A tyrosine on one helix of the target, a DinB superfamily protein from Chitinophagaceae, offers its ring to two loops of a nanobody binder. Around it lie nonpolar side chains, charged groups and a stretch of loop backbone. Every structure and binding outcome here comes from computation, and none from measurement.

Target sequence: MKPDVFTTILVRDLNKLKAELNAYFNESSIWQVLPGTTNSAGNLALHLVGNLNHYIGHVLGKSGYQRQRDKEFSLKDVPRKEIILAIDYTADLVKRVMDELSEADLEQPFPEKYGDEIVLTGYFLVHLCSHAAYHIGQVNYHRRLLHYIPA

Starting nanobody: DVQLVESGGGLVQPGGSLRLSCAASGRTLDDYPMGWFRQAPGKAREFVVAILWLNIIKDAVSLEGRFTISRDNAKNTVYLQINSLRPEDTAVYYCASKKTRSLSGPPGESEYDYWGQGTLVTVSS

Structure prediction before any mutation:
Amino acid sequence: MKPDVFTTILVRDLNKLKAELNAYFNESSIWQVLPGTTNSAGNLALHLVGNLNHYIGHVLGKSGYQRQRDKEFSLKDVPRKEIILAIDYTADLVKRVMDELSEADLEQPFPEKYGDEIVLTGYFLVHLCSHAAYHIGQVNYHRRLLHYIPA
Amino acid sequence: DVQLVESGGGLVQPGGSLRLSCAASGRTLDDYPMGWFRQAPGKAREFVVAILWLNIIKDAVSLEGRFTISRDNAKNTVYLQINSLRPEDTAVYYCASKKTRSLSGPPGESEYDYWGQGTLVTVSS
């Protein structure tokens, strides 16, 4: 499997995340926490930005990114336009880092554990794709549920 | 008042490496955007790399990843690591900061509120 497959999937999904955020009728709704849930769509978007910048940027690409995971979940009311720009920068980072990887690199151990286990880099990249799609699905449903109740 | 002081410039050989420092005073760096710019003789000042709110990094694509920014809040200092130095990297390097937190980091120097005096890097040719 060539590394560019992961680029294609992640960039497609990051573009979908931008589209979901732009589809909110009211920007402030991005930051609501719905009953029975723990995270707003804004926090999930910041989390995906931090997640990909850490694993693809810092771990694989040596970008120097210093993750502030707690802030991904504690920040509120970050302007939508700024989140969109951060997603764009993350997509650019994904493209540049993945372009430098070979098929052989995918067969090397990933430098950080997945849970309690060491996994191959290719496996970890599948996890990153799955993780991004999971949270984007949460954002989609968050938006749809908020839009269900007309103003 | 916020002051930024760059240091670490000097004469280096092509292919070498250099680490620049930008010490801040007058406020803590915290997670305010910080950027590095450079100005070669006779040219406009150009964007090199920035570290933004949440430490998101934006770099100039034309520099091919040779420039790495980092932040050390304990020392109230931002660093620029320059690798694989080329003669065209000869320039005065400036540190800059925004007064507000943001995830937007456009490369335009008009977006930055505080500037250092610069430090000269000379790459022999």
């Amino acid at each position: 499997m060539k590394p560019d497959v992961f680029t294609t999937i992640l960039v497609r999904d990051l573009n979908k995340l931008k589209a979901e955020l732009n589809a909110y009728f009211n920007e402030s709704s991005i930051w609501q926490v719905l009953p029975g849930t723990t995270n707003s769509a804004g926090n999930l978007a910041l989390h995906l930005v931090g997640n990909l910048n850490h694993y693809i940027g810092h771990v694989l690409g040596k970008s120097g990114y210093q993750r502030q995971r707690d802030k991904e979940f504690s920040l509120k009311d970050v302007p939508r336009k700024e989140i969109i720009l951060a997603i764009d920068y993350t997509a650019d980072l994904v493209k540049r880092v993945m372009d430098e990887l070979s098929e052989a690199d995918l067969e090397q151990p990933f430098p950080e554990k997945y849970g309690d286990e060491i996994v191959l880099t290719g496996y970890f990249l599948v996890h990153l794709c799955s993780h991004a799609a999971y949270h984007i699905g949460q954002v989609n449903y968050h938006r749809r549920l908020l839009h269900y109740i007309p103003a | 008042d916020v002051q930024l002081v760059e240091s670490g410039g000097g004469l280096v050989q092509p292919g070498g490496s250099l680490r620049l420092s930008c010490a801040a005073s007058g406020r803590t760096l915290d997670d305010y955007p910080m950027g590095w710019f450079r100005q070669a003789p006779g040219k406009a000042r150009e964007f090199v790399v920035a570290i933004l709110w949440l430490n998101i990094i934006k770099d100039a694509v034309s520099l091919e990843g040779r420039f790495t920014i980092s932040r050390d809040n304990a020392k109230n200092t931002v660093y620029l690591q320059i690798n694989s130095l080329r003669p065209e990297d000869t320039a005065v390097y400036y540190c800059a900061s925004k007064k507000t937190r943001s995830l937007s980091g456009p490369p335009g120097e008009s977006e930055y509120d505080y500037w250092g005096q610069g430090t000269l890097v000379t790459v022999s040719s």

Numbering runs sequentially along each chain, without antibody conventions. Each step alters the template, meaning the best design so far. Replaced residues are the binder's, and the residues they touch are the target's.

## Step 1: Asn55Pro and Leu103Tyr

Asn55, in CDR2, lies against Tyr65 and Gln66 and hydrogen-bonds to the Gln66 backbone. Leu103, in CDR3, meets Glu82 and Ala86. Is replacing them with proline and tyrosine a predicted upgrade?

No, a large downgrade, with no reliable placement on the target. Proline cannot donate a hydrogen bond, which may matter, but either replacement could be responsible.

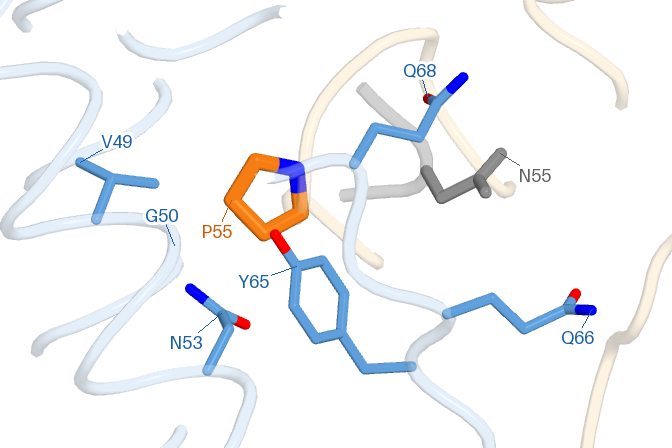
Asn55Pro near target Tyr65, Gln66 and Gln68, with the old side chain gray, the new one orange and target residues blue. Throughout, dashed lines are the polar contacts of just the one model drawn; some don't hold up in repeat predictions, and the text doesn't count them.

## Step 2: Arg101Lys and Leu103Gln

In CDR3, Arg101 has no steady partner, while Leu103 meets Ala86 and Glu82, bonding to the latter through its backbone. Would these replacements help or hurt predicted binding?

Help, and the pair becomes the template. Lys101 remains unengaged and Gln103 only grazes Glu82, while the binder's Trp53 gains Leu46 and Glu82. A polar residue may suit the acidic neighbor, but the contacts give no clear explanation.

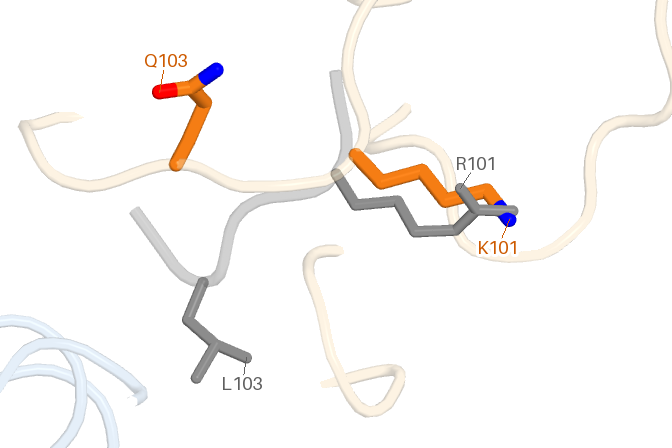
Leu103Gln and Arg101Lys, with no target residue near enough to draw.

## Step 3: Lys58Arg and Gly105Tyr

Lys58, in CDR2, rests on Tyr89, and the backbone of Gly105, in CDR3, bonds to Glu82. With both replaced, does the modelled hold change?

Yes, it is far weaker. Arg58 adds Leu85 and a hydrogen bond to Tyr89, but Tyr105 loses the backbone bond. Extra bulk at either position may cost more than the new contacts repay.

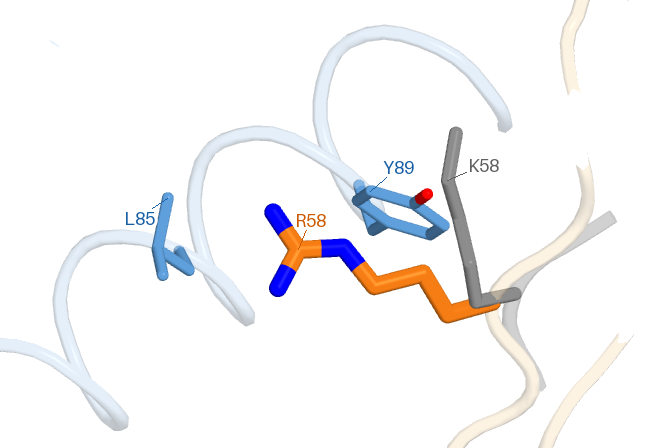
Lys58Arg with target Leu85 and Tyr89.

## Step 4: Ile57Gln and Gly105Trp

Ile57, in CDR2, leans on Tyr65, and Gly105 bonds to Glu82. Does this pair do anything to predicted binding?

Yes, it weakens it greatly. Gln57 moves to Tyr89 and Trp105 meets Leu85, while the binder's framework Arg71 loses its backbone bond to Gln66 and its Asp59 parts from Arg96. The binder seems to shift, through either replacement or both.

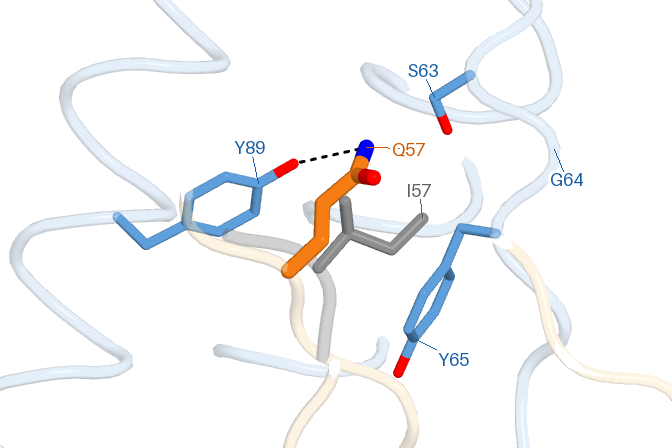
Ile57Gln with target Gly64, Tyr65 and Tyr89.

## Step 5: Asp31Phe and Ile57Arg

Asp31, in CDR1, forms a salt bridge with Lys71, and Ile57 touches Tyr65. Do these replacements strengthen the computed hold?

No, it gets far weaker, and no dependable pose emerges. Phenylalanine cannot pair with a positive charge, and arginine brings charge to a nonpolar contact. Either could explain the loss.

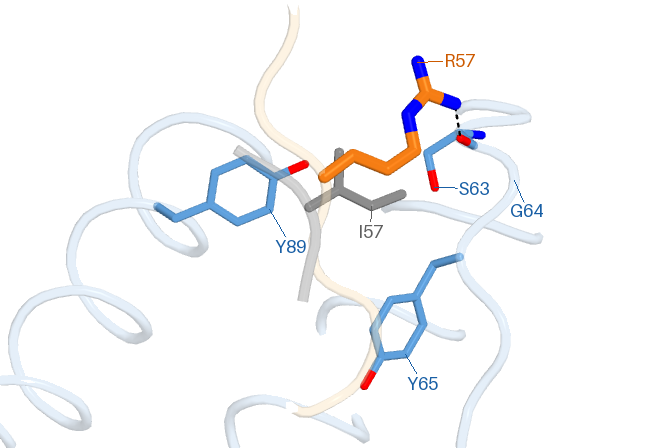
Ile57Arg with target Gly64, Tyr65 and Tyr89.

## Step 6: Lys58Gln

Lys58 lies against the Tyr89 ring. Is it true that glutamine would leave predicted binding unaffected?

No, it drops sharply, and the placement becomes uncertain. This single replacement suggests that lysine's charge or its long, flexible chain matters here.

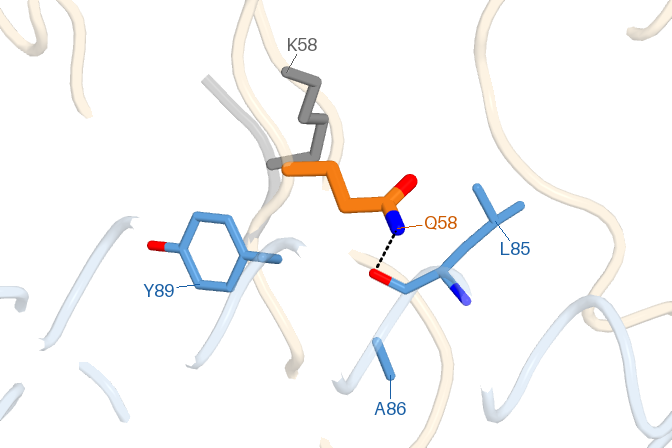
Lys58Gln with target Leu85, Ala86 and Tyr89.

## Step 7: Leu54Pro and Gly105Ser

Leu54, in CDR2, nestles among Leu46, Lys71 and Glu72, while Gly105 bonds to Glu82. Is this pair an upgrade in the model?

No, a large downgrade, without a trustworthy pose. Proline has less reach than leucine and constrains the backbone, a plausible cause, though serine's share is unknown.

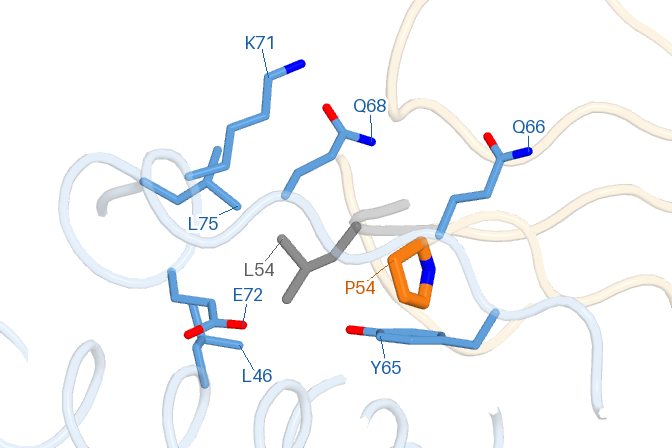
Leu54Pro with target Leu46, Lys71, Glu72 and Leu75.

## Step 8: Asn55Ile and Gln103Arg

Asn55 bonds to the Gln66 backbone and touches Gln68, while Gln103 brushes Glu82. Would these replacements be expected to help or hurt?

Hurt, badly, leaving no convincing pose. Isoleucine, like proline, lacks the amide that probably suits this target loop. Arginine might have paired with Glu82, but its own effect cannot be separated.

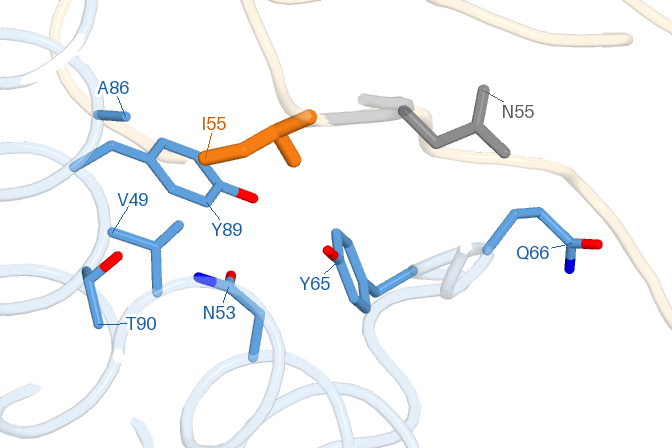
Asn55Ile with target Val49, Asn53, Tyr65 and Gln66.

## Step 9: Ile56Thr

Ile56, in CDR2, sits against Val49. If threonine is swapped in, does the modelled binder hold on any differently?

Yes, it loses much of its hold and has no reliable pose. Threonine is also branched, but smaller and polar, so this spot probably needs nonpolar bulk.

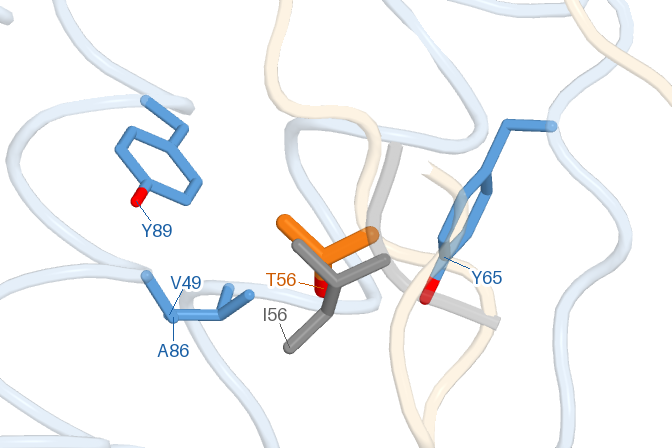
Ile56Thr with target Val49, Tyr65, Ala86 and Tyr89.

## Step 10: Pro107Met

Pro107, in CDR3, just skims Tyr89. Does methionine do anything to predicted binding?

Yes, it strengthens it, and joins the template. Met107 has no steady partner, but in CDR2, Leu54 gains Leu75, Asn55 gains Gln66 and Ile56 gains Ala86, while some other contacts lapse. The benefit looks indirect, perhaps from a freer CDR3 backbone.

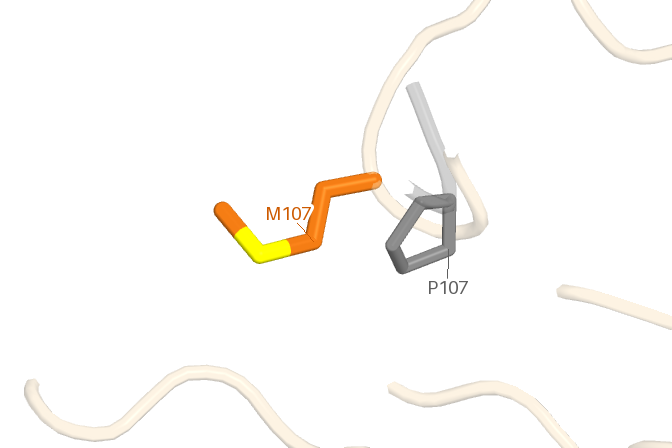
Pro107Met, with no target residue close enough to show.

## Step 11: Trp53Leu and Gly105Asn

Trp53, in CDR2, covers Leu46, Leu75 and Val78, and Gly105 now only grazes Tyr89. Does this pair strengthen the computed hold?

Yes, greatly, and both enter the template. Leu53 and Asn105 touch the target only lightly, but the binder's Leu54 regains Leu46 and makes a backbone bond to Tyr65. A smaller residue at 53 may let its neighbor settle in, though neither replacement is tested alone.

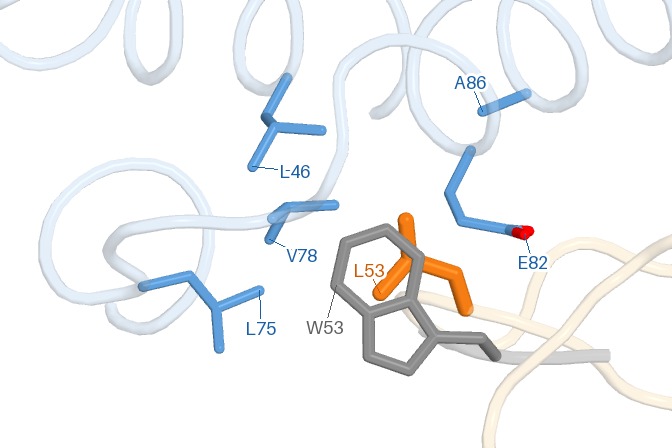
Trp53Leu with target Leu46, Leu75, Val78, Glu82 and Ala86.

## Step 12: Ile51Val

Ile51, in CDR2, makes glancing contact with Gln66. Is it true that valine would leave predicted binding unaffected?

Yes, essentially, and the template stands. Val51 has no steady contact, so that touch probably contributed little.

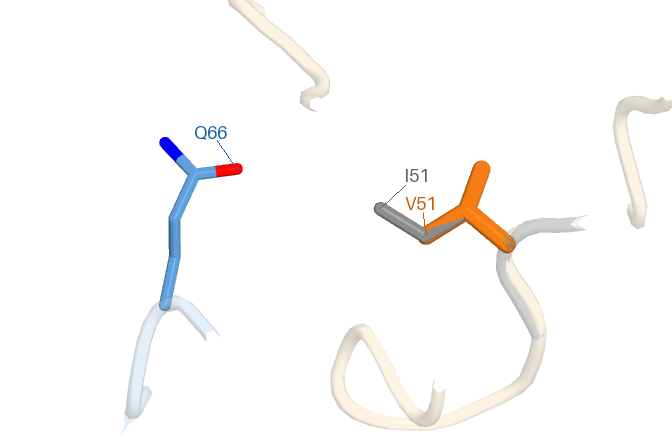
Ile51Val with target Gln66.

## Step 13: Ser102Lys and Gln103Asn

In CDR3, Ser102 brushes Glu82. Gln103 now lies against Leu85 and hydrogen-bonds with Glu82 and, through its backbone, Tyr89. Is this pair a predicted upgrade?

No, a large downgrade. Lys102 gains no salt bridge, and Asn103 keeps only Glu82 as a partner. Asparagine may be too short to sustain the network, although lysine could share the blame.

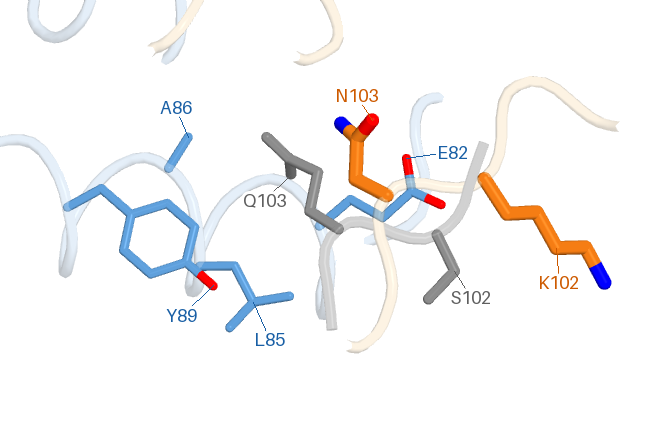
Gln103Asn and Ser102Lys with target Glu82, Leu85, Ala86 and Tyr89.

## Step 14: Asp59Trp

Asp59, in CDR2, forms a salt bridge with Arg96. Would tryptophan help or hurt in the model?

Neither, really, so the template keeps aspartate. Trp59 rests on Ser63, and the binder's Glu64 takes over the pairing with Arg96, which may offset the loss.

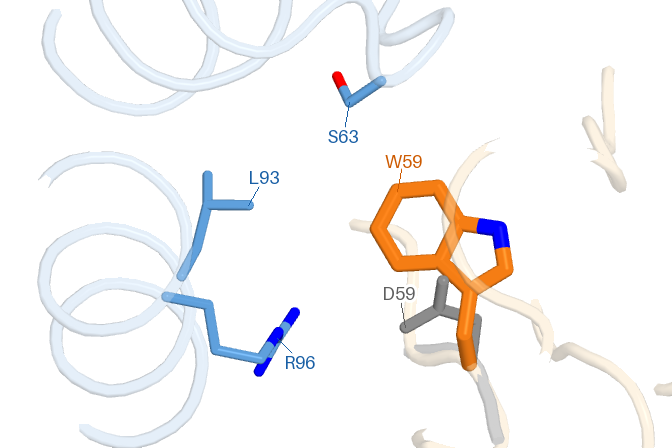
Asp59Trp with target Ser63, Leu93 and Arg96.

## Step 15: Leu54His and Lys58Met

Leu54 touches Leu46, Lys71, Glu72 and Leu75, with a backbone bond to Tyr65. Lys58 now forms a salt bridge with Asp92. With both replaced, does the predicted hold change?

Yes, it is far weaker, and the pose is unresolved. Histidine brings polarity to a leucine-lined patch, and methionine, like glutamine, removes the charge at 58. Both are plausible causes.

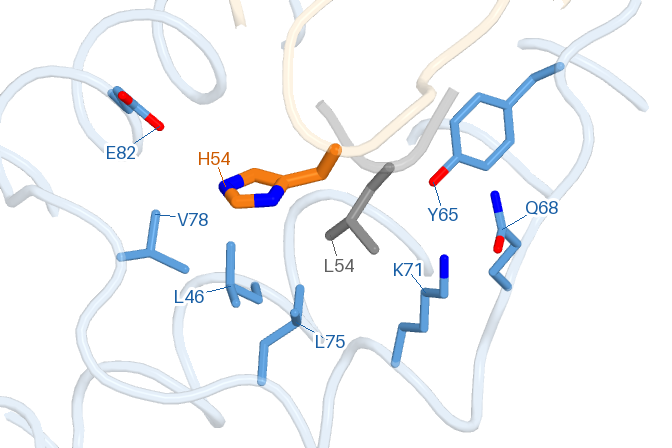
Leu54His with target Leu46, Tyr65, Lys71 and Leu75.

## Step 16: Leu52Gly and Asn105Phe

Leu52, in CDR2, presses against Tyr89, which Asn105 only skims. Does this pair do anything to computed binding?

Yes, it weakens it greatly. Gly52 loses the ring, Phe105 meets Ala86, and the binder's Asn55 loses its bond to Gln68. Uncovering the tyrosine may be costly, as may another aromatic at 105.

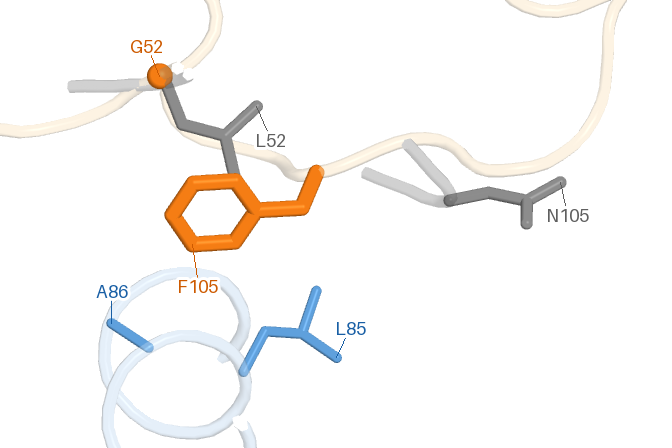
Asn105Phe and Leu52Gly with target Leu85 and Ala86.

## Step 17: Pro106Tyr

Pro106, in CDR3, lies against Tyr89. Does tyrosine strengthen the predicted hold?

No, it stays roughly where it was, and the template is unchanged. Tyr106 keeps the same partner, so either ring seems to serve.

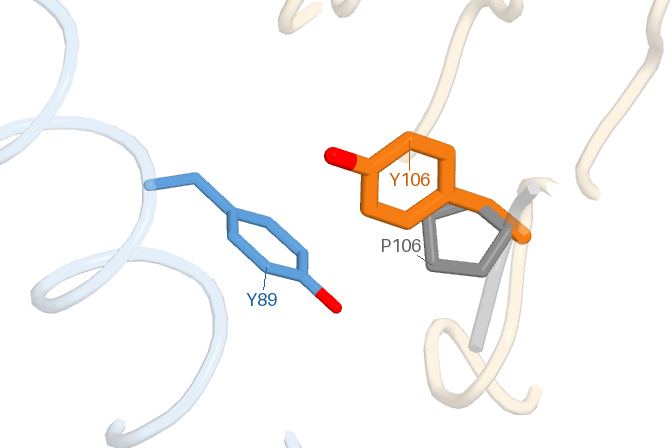
Pro106Tyr with target Tyr89.

## Step 18: Asp59Ser

Asp59 still pairs with Arg96. Is it true that serine would leave modelled binding unaffected?

Yes, essentially, so the template stays. Ser59 has no steady contact. Together with the tryptophan result, this suggests the salt bridge is dispensable.

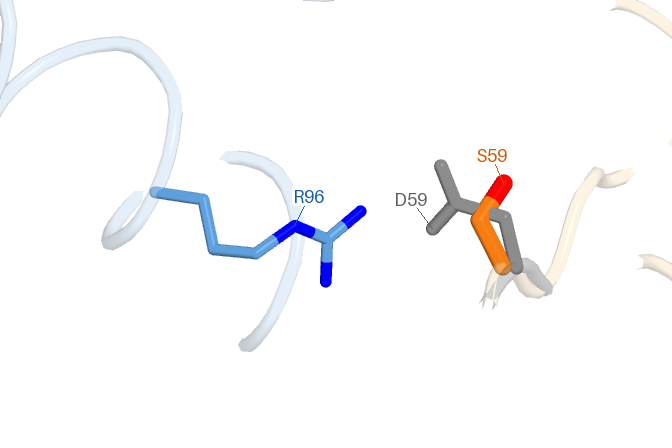
Asp59Ser with target Arg96.

## What the predictions favor

The best design is the template from step 11, carrying Trp53Leu, Arg101Lys, Leu103Gln, Gly105Asn and Pro107Met. It is predicted to bind far better than the start, with a confidently modelled interface.

Final nanobody: DVQLVESGGGLVQPGGSLRLSCAASGRTLDDYPMGWFRQAPGKAREFVVAILLLNIIKDAVSLEGRFTISRDNAKNTVYLQINSLRPEDTAVYYCASKKTKSQSNPMGESEYDYWGQGTLVTVSS

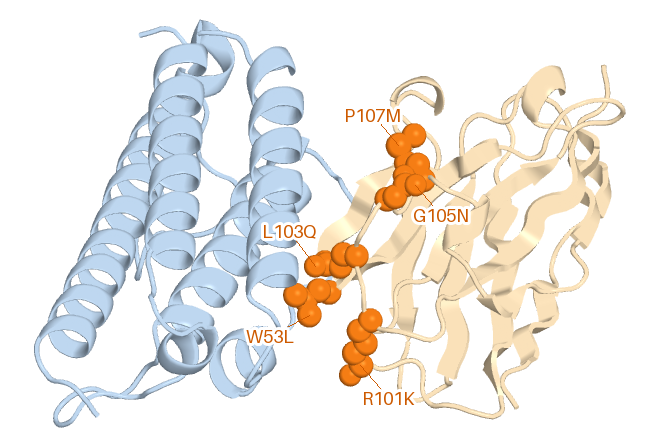
The final complex, with the target pale blue, the binder pale orange and side chains that differ from the start as orange spheres.

The predictions favor an interface carried mainly by CDR2. Single replacements make the clearest case for nonpolar bulk at binder position 56, against target Val49 and Ala86, and for lysine at 58, near target Asp92 and Tyr89.

Paired replacements give less certain support to the binder's Leu54 on the Leu46 and Leu75 patch, Leu52 on Tyr89 and Ile57 beside Gly64. The same goes for its polar contacts: Asp31 to Lys71, Asn55 to Gln66 and Gln68, and Gln103 to Glu82. Leucine at 53 is favored in combination with asparagine at 105, and methionine at 107 over proline.

Binder positions 51, 59 and 106 tolerate the changes tried. The predictions argue against a small polar residue at 56 or an uncharged one at 58 and, more tentatively, against proline at 54 or 55, polar residues at 57 and aromatics at 105.